# Side-chain swaps in a nanobody against aspartate 1-decarboxylase

Target, bacterial aspartate 1-decarboxylase: MFRTMLGGKIHRATVTEADLNYVGSITVDQDLLDAAGIYPNEKVAIVNNNNGERFETYTIAGKRGSGVICLNGAAARLVQKGDIVIIMSYVQLSEPEIAAHEPKVVLVDGNNKIRDIISYEPPHTVL

Starting nanobody, numbered sequentially along the chain: EVQLVESGGGLVQAGGSLRLSCAASGRTEFIIRSGWFRQAPGKERTFVARISGSGSDTYYADSVKGRFTISRDNAKNTVYLQMNSLKPEDTAIYYCAAKVPEYYGRDSIYWGQGTQVTVSS

Structure prediction before any mutation:
């Protein structure tokens, strides 16, 4: 049996640009993708806190340290520069895999720099 | 990548105290958890304590609970181990470790060089 579980999350990032003239995607600073365990080209769900929109697209790796969060193509219609979004990946895990699964939640500041990475507590004798 | 440098080890009498420090450099904002491990002569490396990247969650091995305190100062990128009521069985090389997410969701553990703690009776 497989269950759909949170893979990773970038929490309350600020949209830096919306580009109607590019392929539908979201460009995300690769440092944020790495911290959340999200692959380039991976499907993500996005929630816009400012307008309540919910949509899905795939990621493109942006320049490391840039803080870029750019909604491209049709997704650009669902955001404005400065909006606060939540970016989430979901993974399908078998029941044995769930026990070892460690989803990561990346908290960012107003410039989309990493403030903290939250993860579940491991068994007592490991790091 | 992350680099870790321990300091504060030394010789101390039983019942005494030492404070170990672990200074981190490099991409320290990626550290999920830090911890201390120790290795006594002829034995395997064993867990001592760990602390979350924010400092909000700590966990201790039973053998040190109540005597050792792990803490961190993120402004200095430094993790501490306050060791009180030291016993001869605490004698070991103490290693700092940090867990960091890597590309494609893999995690790496970085280790310091170790610092010797010797507790005499």
């Amino acid at each position: 049996m497989f269950r759909t579980m949170l893979g990773g999350k970038i929490h309350r990032a600020t949209v830096t640009e919306a580009d109607l003239n590019y392929v539908g995607s979201i460009t995300v600073d690769q440092d944020l993708l790495d911290a959340a365990g999200i692959y380039p080209n991976e499907k993500v769900a996005i929630v816009n806190n400012n307008n309540g929109e919910r949509f899905e697209t795939y990621t493109i790796a942006g320049k490391r340290g840039s803080g870029v969060i750019c909604l491209n193509g049709a997704a650009a219609r669902l955001v404005q520069k400065g909006d606060i979004v939540i970016i989430m990946s979901y993974v399908q895990l078998s029941e044995p895999e769930i026990a070892a699964h460690e989803p990561k939640v990346v908290l960012v500041d107003g410039n989309n720099k990493i403030r903290d990475i939250i993860s579940y507590e491991p068994p007592h004798t490991v790091l | 990548e992350v680099q870790l440098v321990e300091s504060g080890g030394g010789l101390v009498q039983a019942g005494g105290s030492l404070r170990l420090s672990c200074a981190a450099s490099g991409r320290t904002e990626f550290i999920i958890r830090s911890g201390w491990f120790r290795q006594a002569p002829g034995k395997e490396r064993t867990f001592v304590a760990r602390i979350s990247g924010s400092g909000s969650d700590t966990y201790y091995a039973d053998s040190v609970k109540g005597r050792f305190t792990i803490s961190r100062d993120n402004a200095k990128n430094t993790v501490y181990l306050q060791m009180n009521s030291l016993k001869p069985e605490d004698t070991a090389i103490y290693y700092c470790a940090a867990k960091v997410p890597e590309y494609y969701g893999r995690d790496s553990i970085y280790w310091g060089q170790g610092t010797q703690v010797t507790v005499s009776s």

All structures and binding effects described here are computed predictions that have yet to be tested by experiment.

## 1. Arg50Glu/Ala98Trp

The calculation disfavors Arg50Glu/Ala98Trp relative to the starting nanobody, which serves as the current lead. The swaps reverse a charge in CDR2 and add a bulky ring in CDR3. Neither design settles into a reliable binding position, so contacts cannot explain the difference.

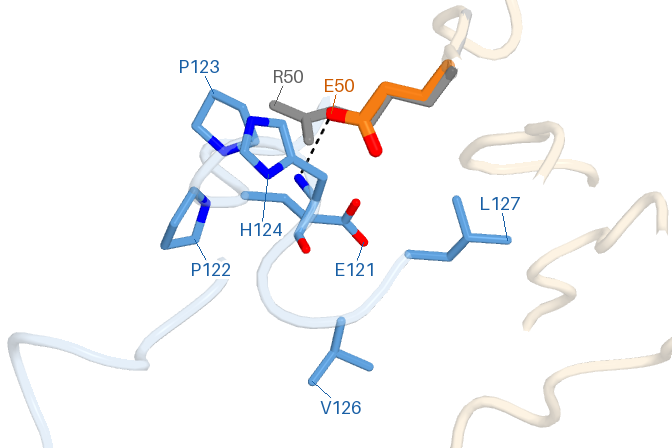
Arg50Glu (old side chain gray, new one orange) with target residues Glu121 to His124, Val126 and Leu127 (blue). Throughout, dashed lines are the polar contacts of just the one model drawn; some don't hold up in repeat predictions, and the text doesn't count them.

## 2. Arg50Asn

Arg50Asn on its own gives a predicted loss. The placement remains uncertain, but the result suggests that a short, neutral amide cannot replace the reach or positive charge of arginine.

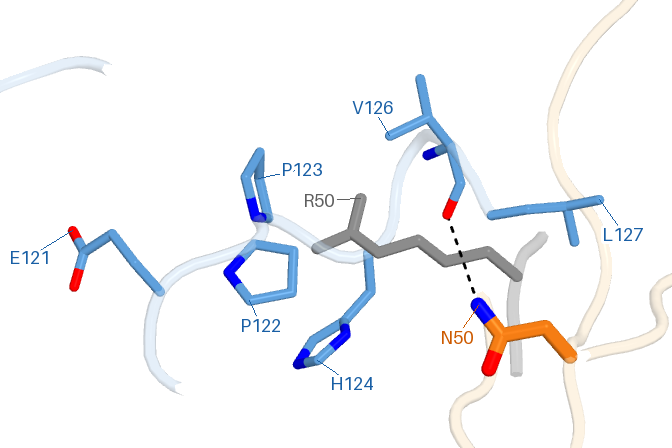
Arg50Asn with target residues Glu121 to His124, Val126 and Leu127.

## 3. Phe30Arg/Gly53Lys/Pro101Gln

Phe30Arg/Gly53Lys/Pro101Gln is disfavored by the calculation. It puts a long polar or charged side chain into each CDR. With no dependable model of the complex, the cause is unresolved.

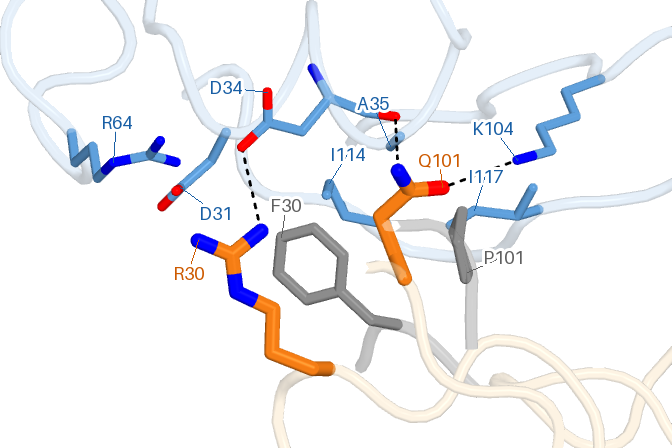
Pro101Gln and Phe30Arg with target residues including Asp31, Asp34, Ala35, Lys104 and Ile117.

## 4. Ile32Tyr/Gly53Ile/Asp57Leu

A predicted loss follows from Ile32Tyr/Gly53Ile/Asp57Leu. The variant enlarges a CDR1 side chain and makes CDR2 more hydrophobic, but it yields no trustworthy contacts to interpret.

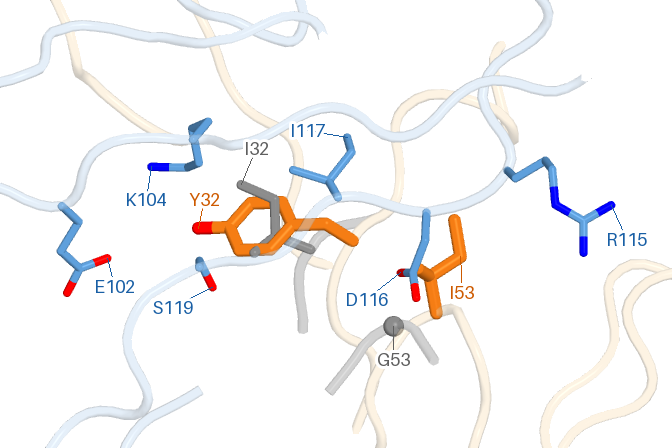
Ile32Tyr and Gly53Ile with target residues including Arg115, Asp116, Ile117 and Ser119.

## 5. Phe30Ile

Phe30Ile leaves predicted binding essentially unchanged. The branched CDR1 side chain rests against Asp31 in a target helix, whereas the phenylalanine could not be placed reliably. That contact brings no clear advantage, and the starting nanobody remains the current lead.

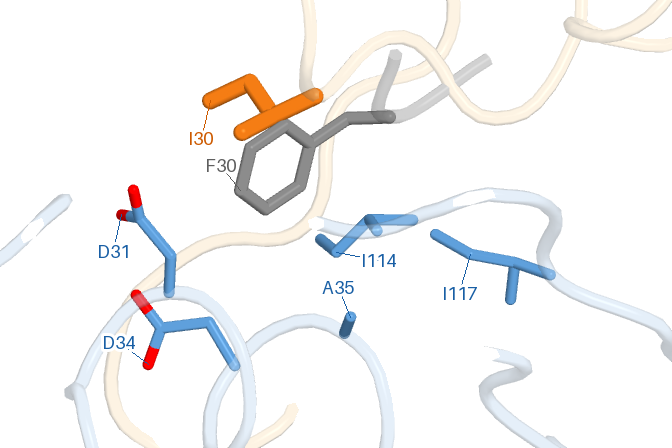
Phe30Ile with target residues Asp31, Asp34, Ala35, Ile114 and Ile117.

## 6. Pro101Val

Pro101Val is favored by the calculation and becomes the current lead. The proline design had no well-defined position on the target, but the CDR3 valine nestles against the target's helical Ala35 and strand residues Lys104 and Ile117. A compact hydrophobic side chain plausibly suits this patch, which includes the lysine's aliphatic stem. Removing the proline ring may also let the loop adopt a better shape.

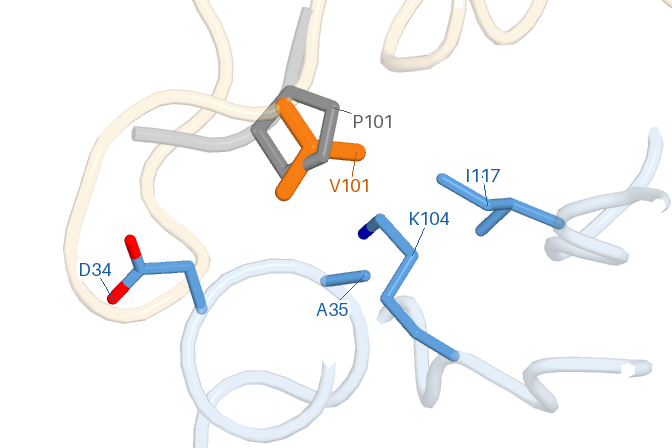
Pro101Val with target residues Asp34, Ala35, Lys104 and Ile117.

## 7. Glu29Gln/Asp57Ser

Glu29Gln/Asp57Ser brings a predicted gain and is carried forward. Previously, CDR1 Glu29 lay near the target's Asp31, and CDR2 Asp57 near its Glu121. The neutral replacements make only light contact, Gln29 with target Asp31, Ile114 and Ile117, and Ser57 with Glu121.

Elsewhere, binder Ser54 gains a hydrogen bond to target Asp116, binder Arg27 is no longer close to the like-charged target Arg64, and binder Ile109 loses its packing against target Leu127. Relief of charge repulsion is the likely benefit, though the two swaps cannot be credited separately.

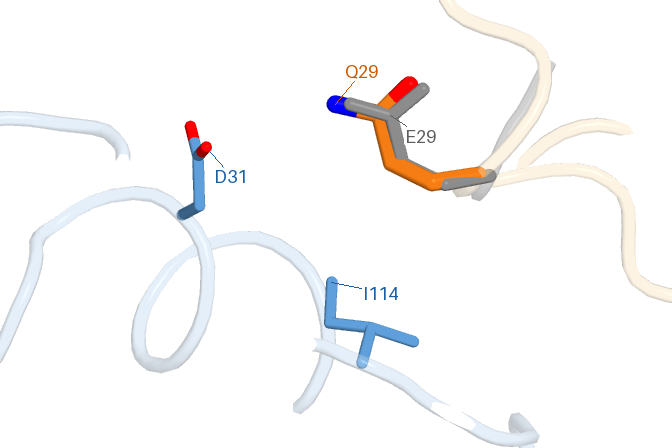
Glu29Gln with target residues Asp31 and Ile114.

## 8. Arg33Tyr/Gly53Pro

The calculation strongly disfavors Arg33Tyr/Gly53Pro. In the current lead, CDR1 Arg33 hydrogen-bonds to the target backbone at Tyr120 and Leu127 and lies against Pro122 and Leu127. Tyrosine keeps only the Leu127 packing, while CDR2 Pro53 grazes target Asp116 much as glycine did. Binder Arg50 also loses its bonds to the target backbone at His124 and Val126. A weaker hold on the target's C-terminal tail, with nothing gained in exchange, may explain the result.

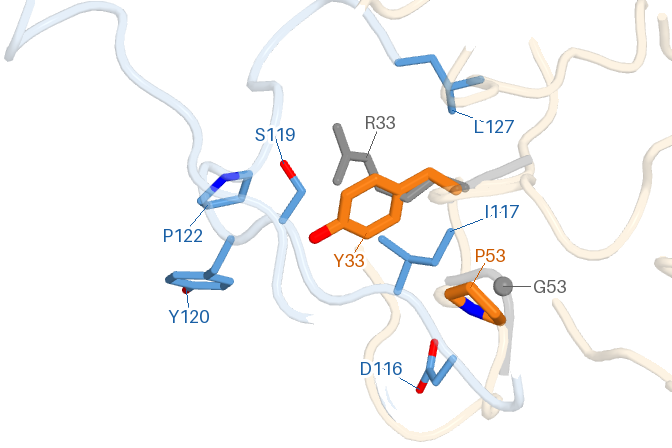
Arg33Tyr and Gly53Pro with target residues including Asp116, Tyr120, Pro122 and Leu127.

## 9. Arg50Glu/Ser54Asp/Tyr59Thr

Arg50Glu/Ser54Asp/Tyr59Thr produces a large predicted loss. In the current lead's CDR2, Arg50 bonds to the target backbone at Pro122, His124 and Val126, Ser54 bonds to target Asp116, and Tyr59 leans on target His124. The variant cannot be positioned with confidence. Glutamate cannot donate hydrogen bonds as arginine does, aspartate could repel Asp116, and threonine offers less packing surface, so any of the swaps may contribute.

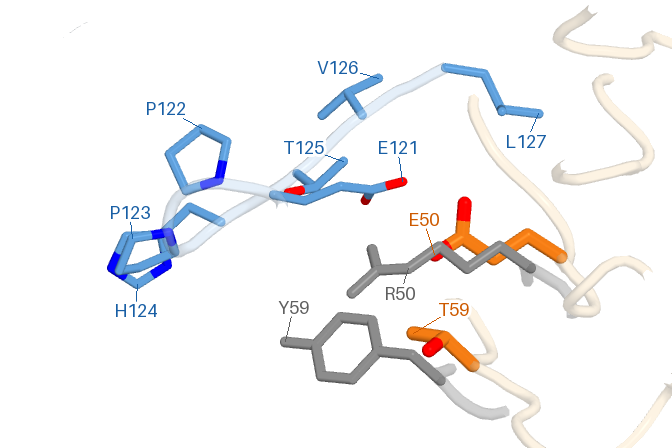
Arg50Glu and Tyr59Thr with target residues Glu121 to Leu127.

## 10. Arg33Tyr/Ser52Asn/Gly53Pro

Arg33Tyr/Ser52Asn/Gly53Pro is a predicted gain and becomes the current lead. CDR2 Ser52 had no consistent partner, whereas Asn52 hydrogen-bonds to target Asp116. Tyr33 gives up the arginine's backbone bonds and only brushes target Leu127, and Pro53 lightly touches target Arg115 and Asp116.

In CDR1, Gln29 now bonds to target Asp31, Phe30 meets target Asp34, and Ile32 settles on target Ile117. Binder Arg50 loses its Pro122 contacts and its bond to Val126 in the target tail.

This variant differs from variant 8 only by Ser52Asn, so that swap accounts for the reversal in this background. The longer amide probably reaches Asp116 where serine cannot. Whether Tyr33 and Pro53 help or are merely tolerated is unknown.

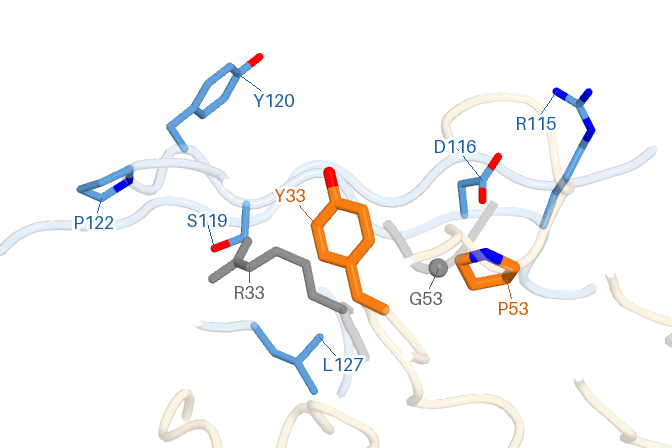
Arg33Tyr and Gly53Pro with target residues including Arg115, Asp116, Tyr120, Pro122 and Leu127.

## 11. Ile31Phe/Ser34Thr/Tyr103Asn

The calculation favors Ile31Phe/Ser34Thr/Tyr103Asn, and all three swaps are kept. In CDR1, Phe31 skims target Ile117 as isoleucine did, and position 34 still has no lasting target contact. In CDR3, Asn103 only grazes target Asp34, against which the tyrosine had packed, and Val101 loses contact with target Ala35. These contacts do not explain the gain.

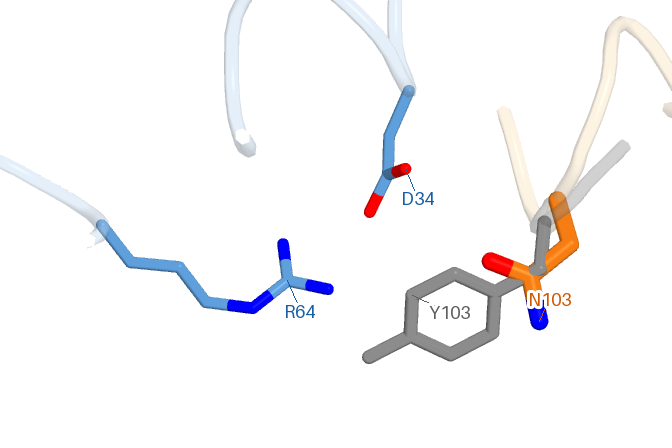
Tyr103Asn with target residues Asp34 and Arg64.

## 12. Phe30Ser/Asn52Ser

Phe30Ser/Asn52Ser is strongly disfavored by the calculation. In the current lead, Phe30 covers target Asp31, Asp34 and Ala35, and Asn52 bonds to target Asp116. With serine at both positions, no reliable complex emerges. Losing the amide could matter, as variants 8 and 10 suggest, but so could losing the ring's broad contact with the helix.

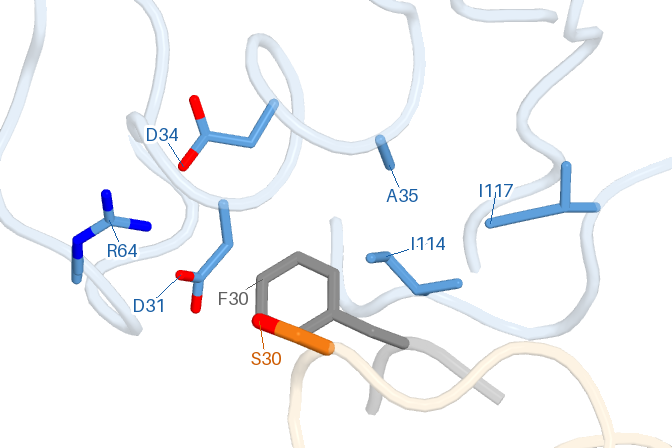
Phe30Ser with target residues including Asp31, Asp34 and Ala35.

## 13. Arg50Lys/Val101Ala/Ile109Asp

A large predicted loss accompanies Arg50Lys/Val101Ala/Ile109Asp. The current lead's Arg50 bonds to the target backbone at Thr125 and Val126 and packs against Val126. Its Val101 rests on target Ile117, and its CDR3 Ile109 just reaches target Leu127. The variant's placement is uncertain. Lysine keeps the charge but lacks arginine's broad hydrogen-bonding group, alanine offers less hydrophobic surface, and aspartate puts a charge near a leucine. Their separate effects are unknown.

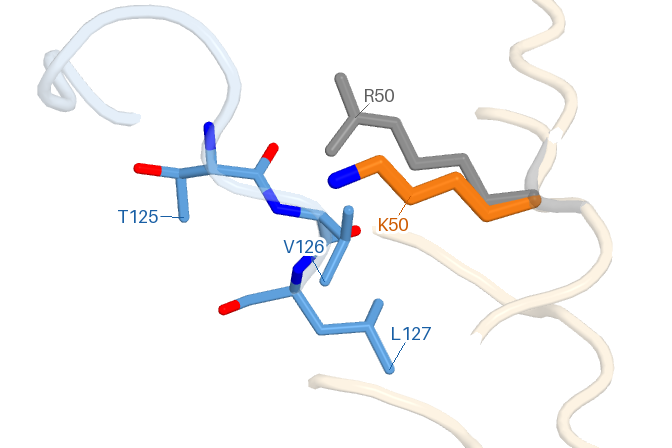
Arg50Lys, with the variant laid onto the current lead's pose, and target residues Thr125, Val126 and Leu127.

## 14. Gln29Glu/Phe30Ser/Asn103Tyr

The calculation heavily disfavors Gln29Glu/Phe30Ser/Asn103Tyr. The current lead meets the target helix through Gln29's bond to Asp31, Phe30's packing and Asn103's light touch on Asp34, whereas the variant has no dependable binding position. Restoring a negative charge near Asp31 while removing the neighboring ring plausibly undermines this region, and the returning tyrosine may also contribute.

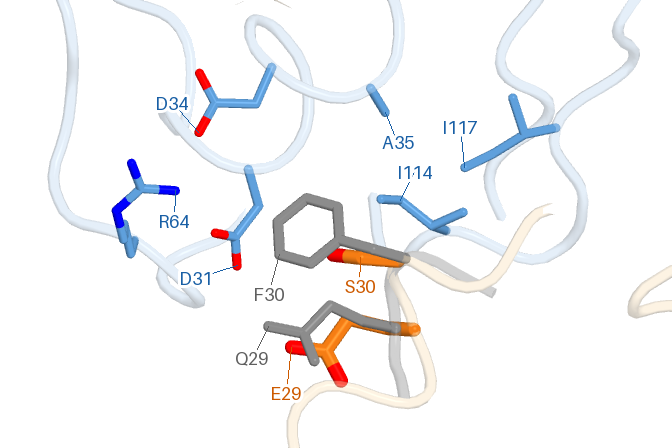
Phe30Ser and Gln29Glu with target residues including Asp31, Asp34, Ala35 and Ile114.

## 15. Phe30Ile/Ser54Val/Tyr104Phe

Phe30Ile/Ser54Val/Tyr104Phe results in a large predicted loss and no well-defined complex. Besides Phe30's helix contacts, the swaps affect Ser54, which bonds to target Asp116 through both backbone and side chain, and CDR3 Tyr104, which lies against target Tyr39. Valine and phenylalanine each lack the hydroxyl of the residue they replace. Phe30Ile was neutral in variant 5, so the lost Ser54 hydroxyl is a reasonable suspect, although the background has changed and no swap is isolated here.

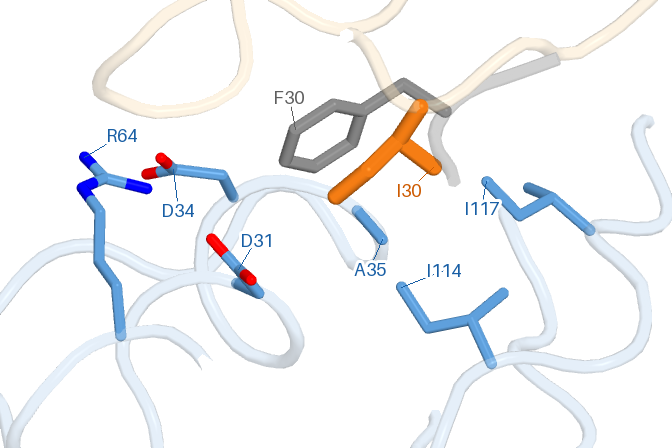
Phe30Ile with target residues including Asp31, Asp34 and Ala35.

## 16. Val101Pro

Val101Pro alone is strongly disfavored by the calculation. Valine sat against target Ile117, and with proline restored the nanobody can no longer be placed reliably. This mirrors variant 6 and supports a role for valine's packing, its less constrained backbone, or both.

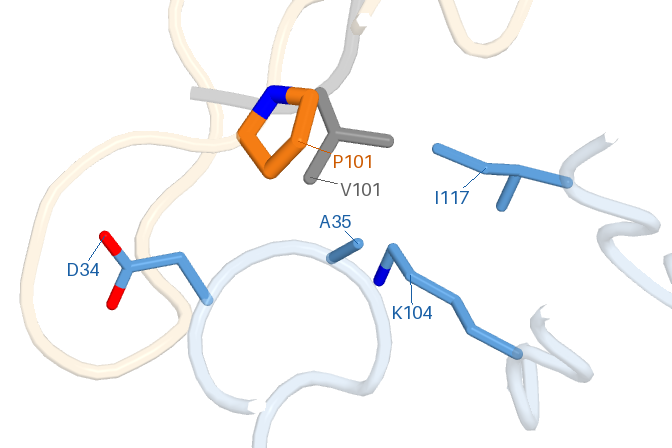
Val101Pro with target residues Asp34, Ala35, Lys104 and Ile117.

## The final design and what the predictions favor

Variant 11 is the best design overall, with a large predicted gain over the start and an interface modelled with moderate confidence. It carries Glu29Gln/Ile31Phe/Arg33Tyr/Ser34Thr/Ser52Asn/Gly53Pro/Asp57Ser/Pro101Val/Tyr103Asn.

Final nanobody: EVQLVESGGGLVQAGGSLRLSCAASGRTQFFIYTGWFRQAPGKERTFVARINPSGSSTYYADSVKGRFTISRDNAKNTVYLQMNSLKPEDTAIYYCAAKVVENYGRDSIYWGQGTQVTVSS

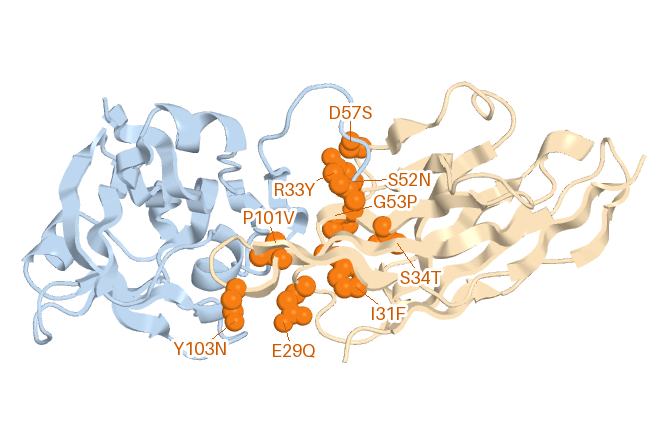
The whole final complex, with the target pale blue, the nanobody pale orange and side chains that differ from the start as orange spheres.

Along the target's strand, the predictions favor compact hydrophobic side chains against Ile117 (binder Val101 and Ile32) and neutral hydrogen-bond donors at Asp116 (binder Asn52 and Ser54). At the target's helix, they favor a neutral amide at binder position 29 beside Asp31 and a large hydrophobic side chain at position 30.

The target's tail appears to suit arginine at binder position 50, which bonds to its backbone. Aromatic rings cover the tail's side chains, with binder Tyr33 and framework Phe37 on Leu127 and framework Phe47 on Val126. In CDR3, Tyr104 packs against target Tyr39, Lys99 forms a salt bridge with target Glu121, and Asp107 forms one with target Lys104 despite lying near target Glu102.

The predictions argue against proline at binder position 101, replacing Arg50, shrinking Phe30 or Asn52 to serine, and placing acidic side chains next to target Asp31, Asp116 or Glu121. The evidence is most direct for Val101, Asn52 and Arg50, while the other preferences rest on combined swaps or modelled contacts alone.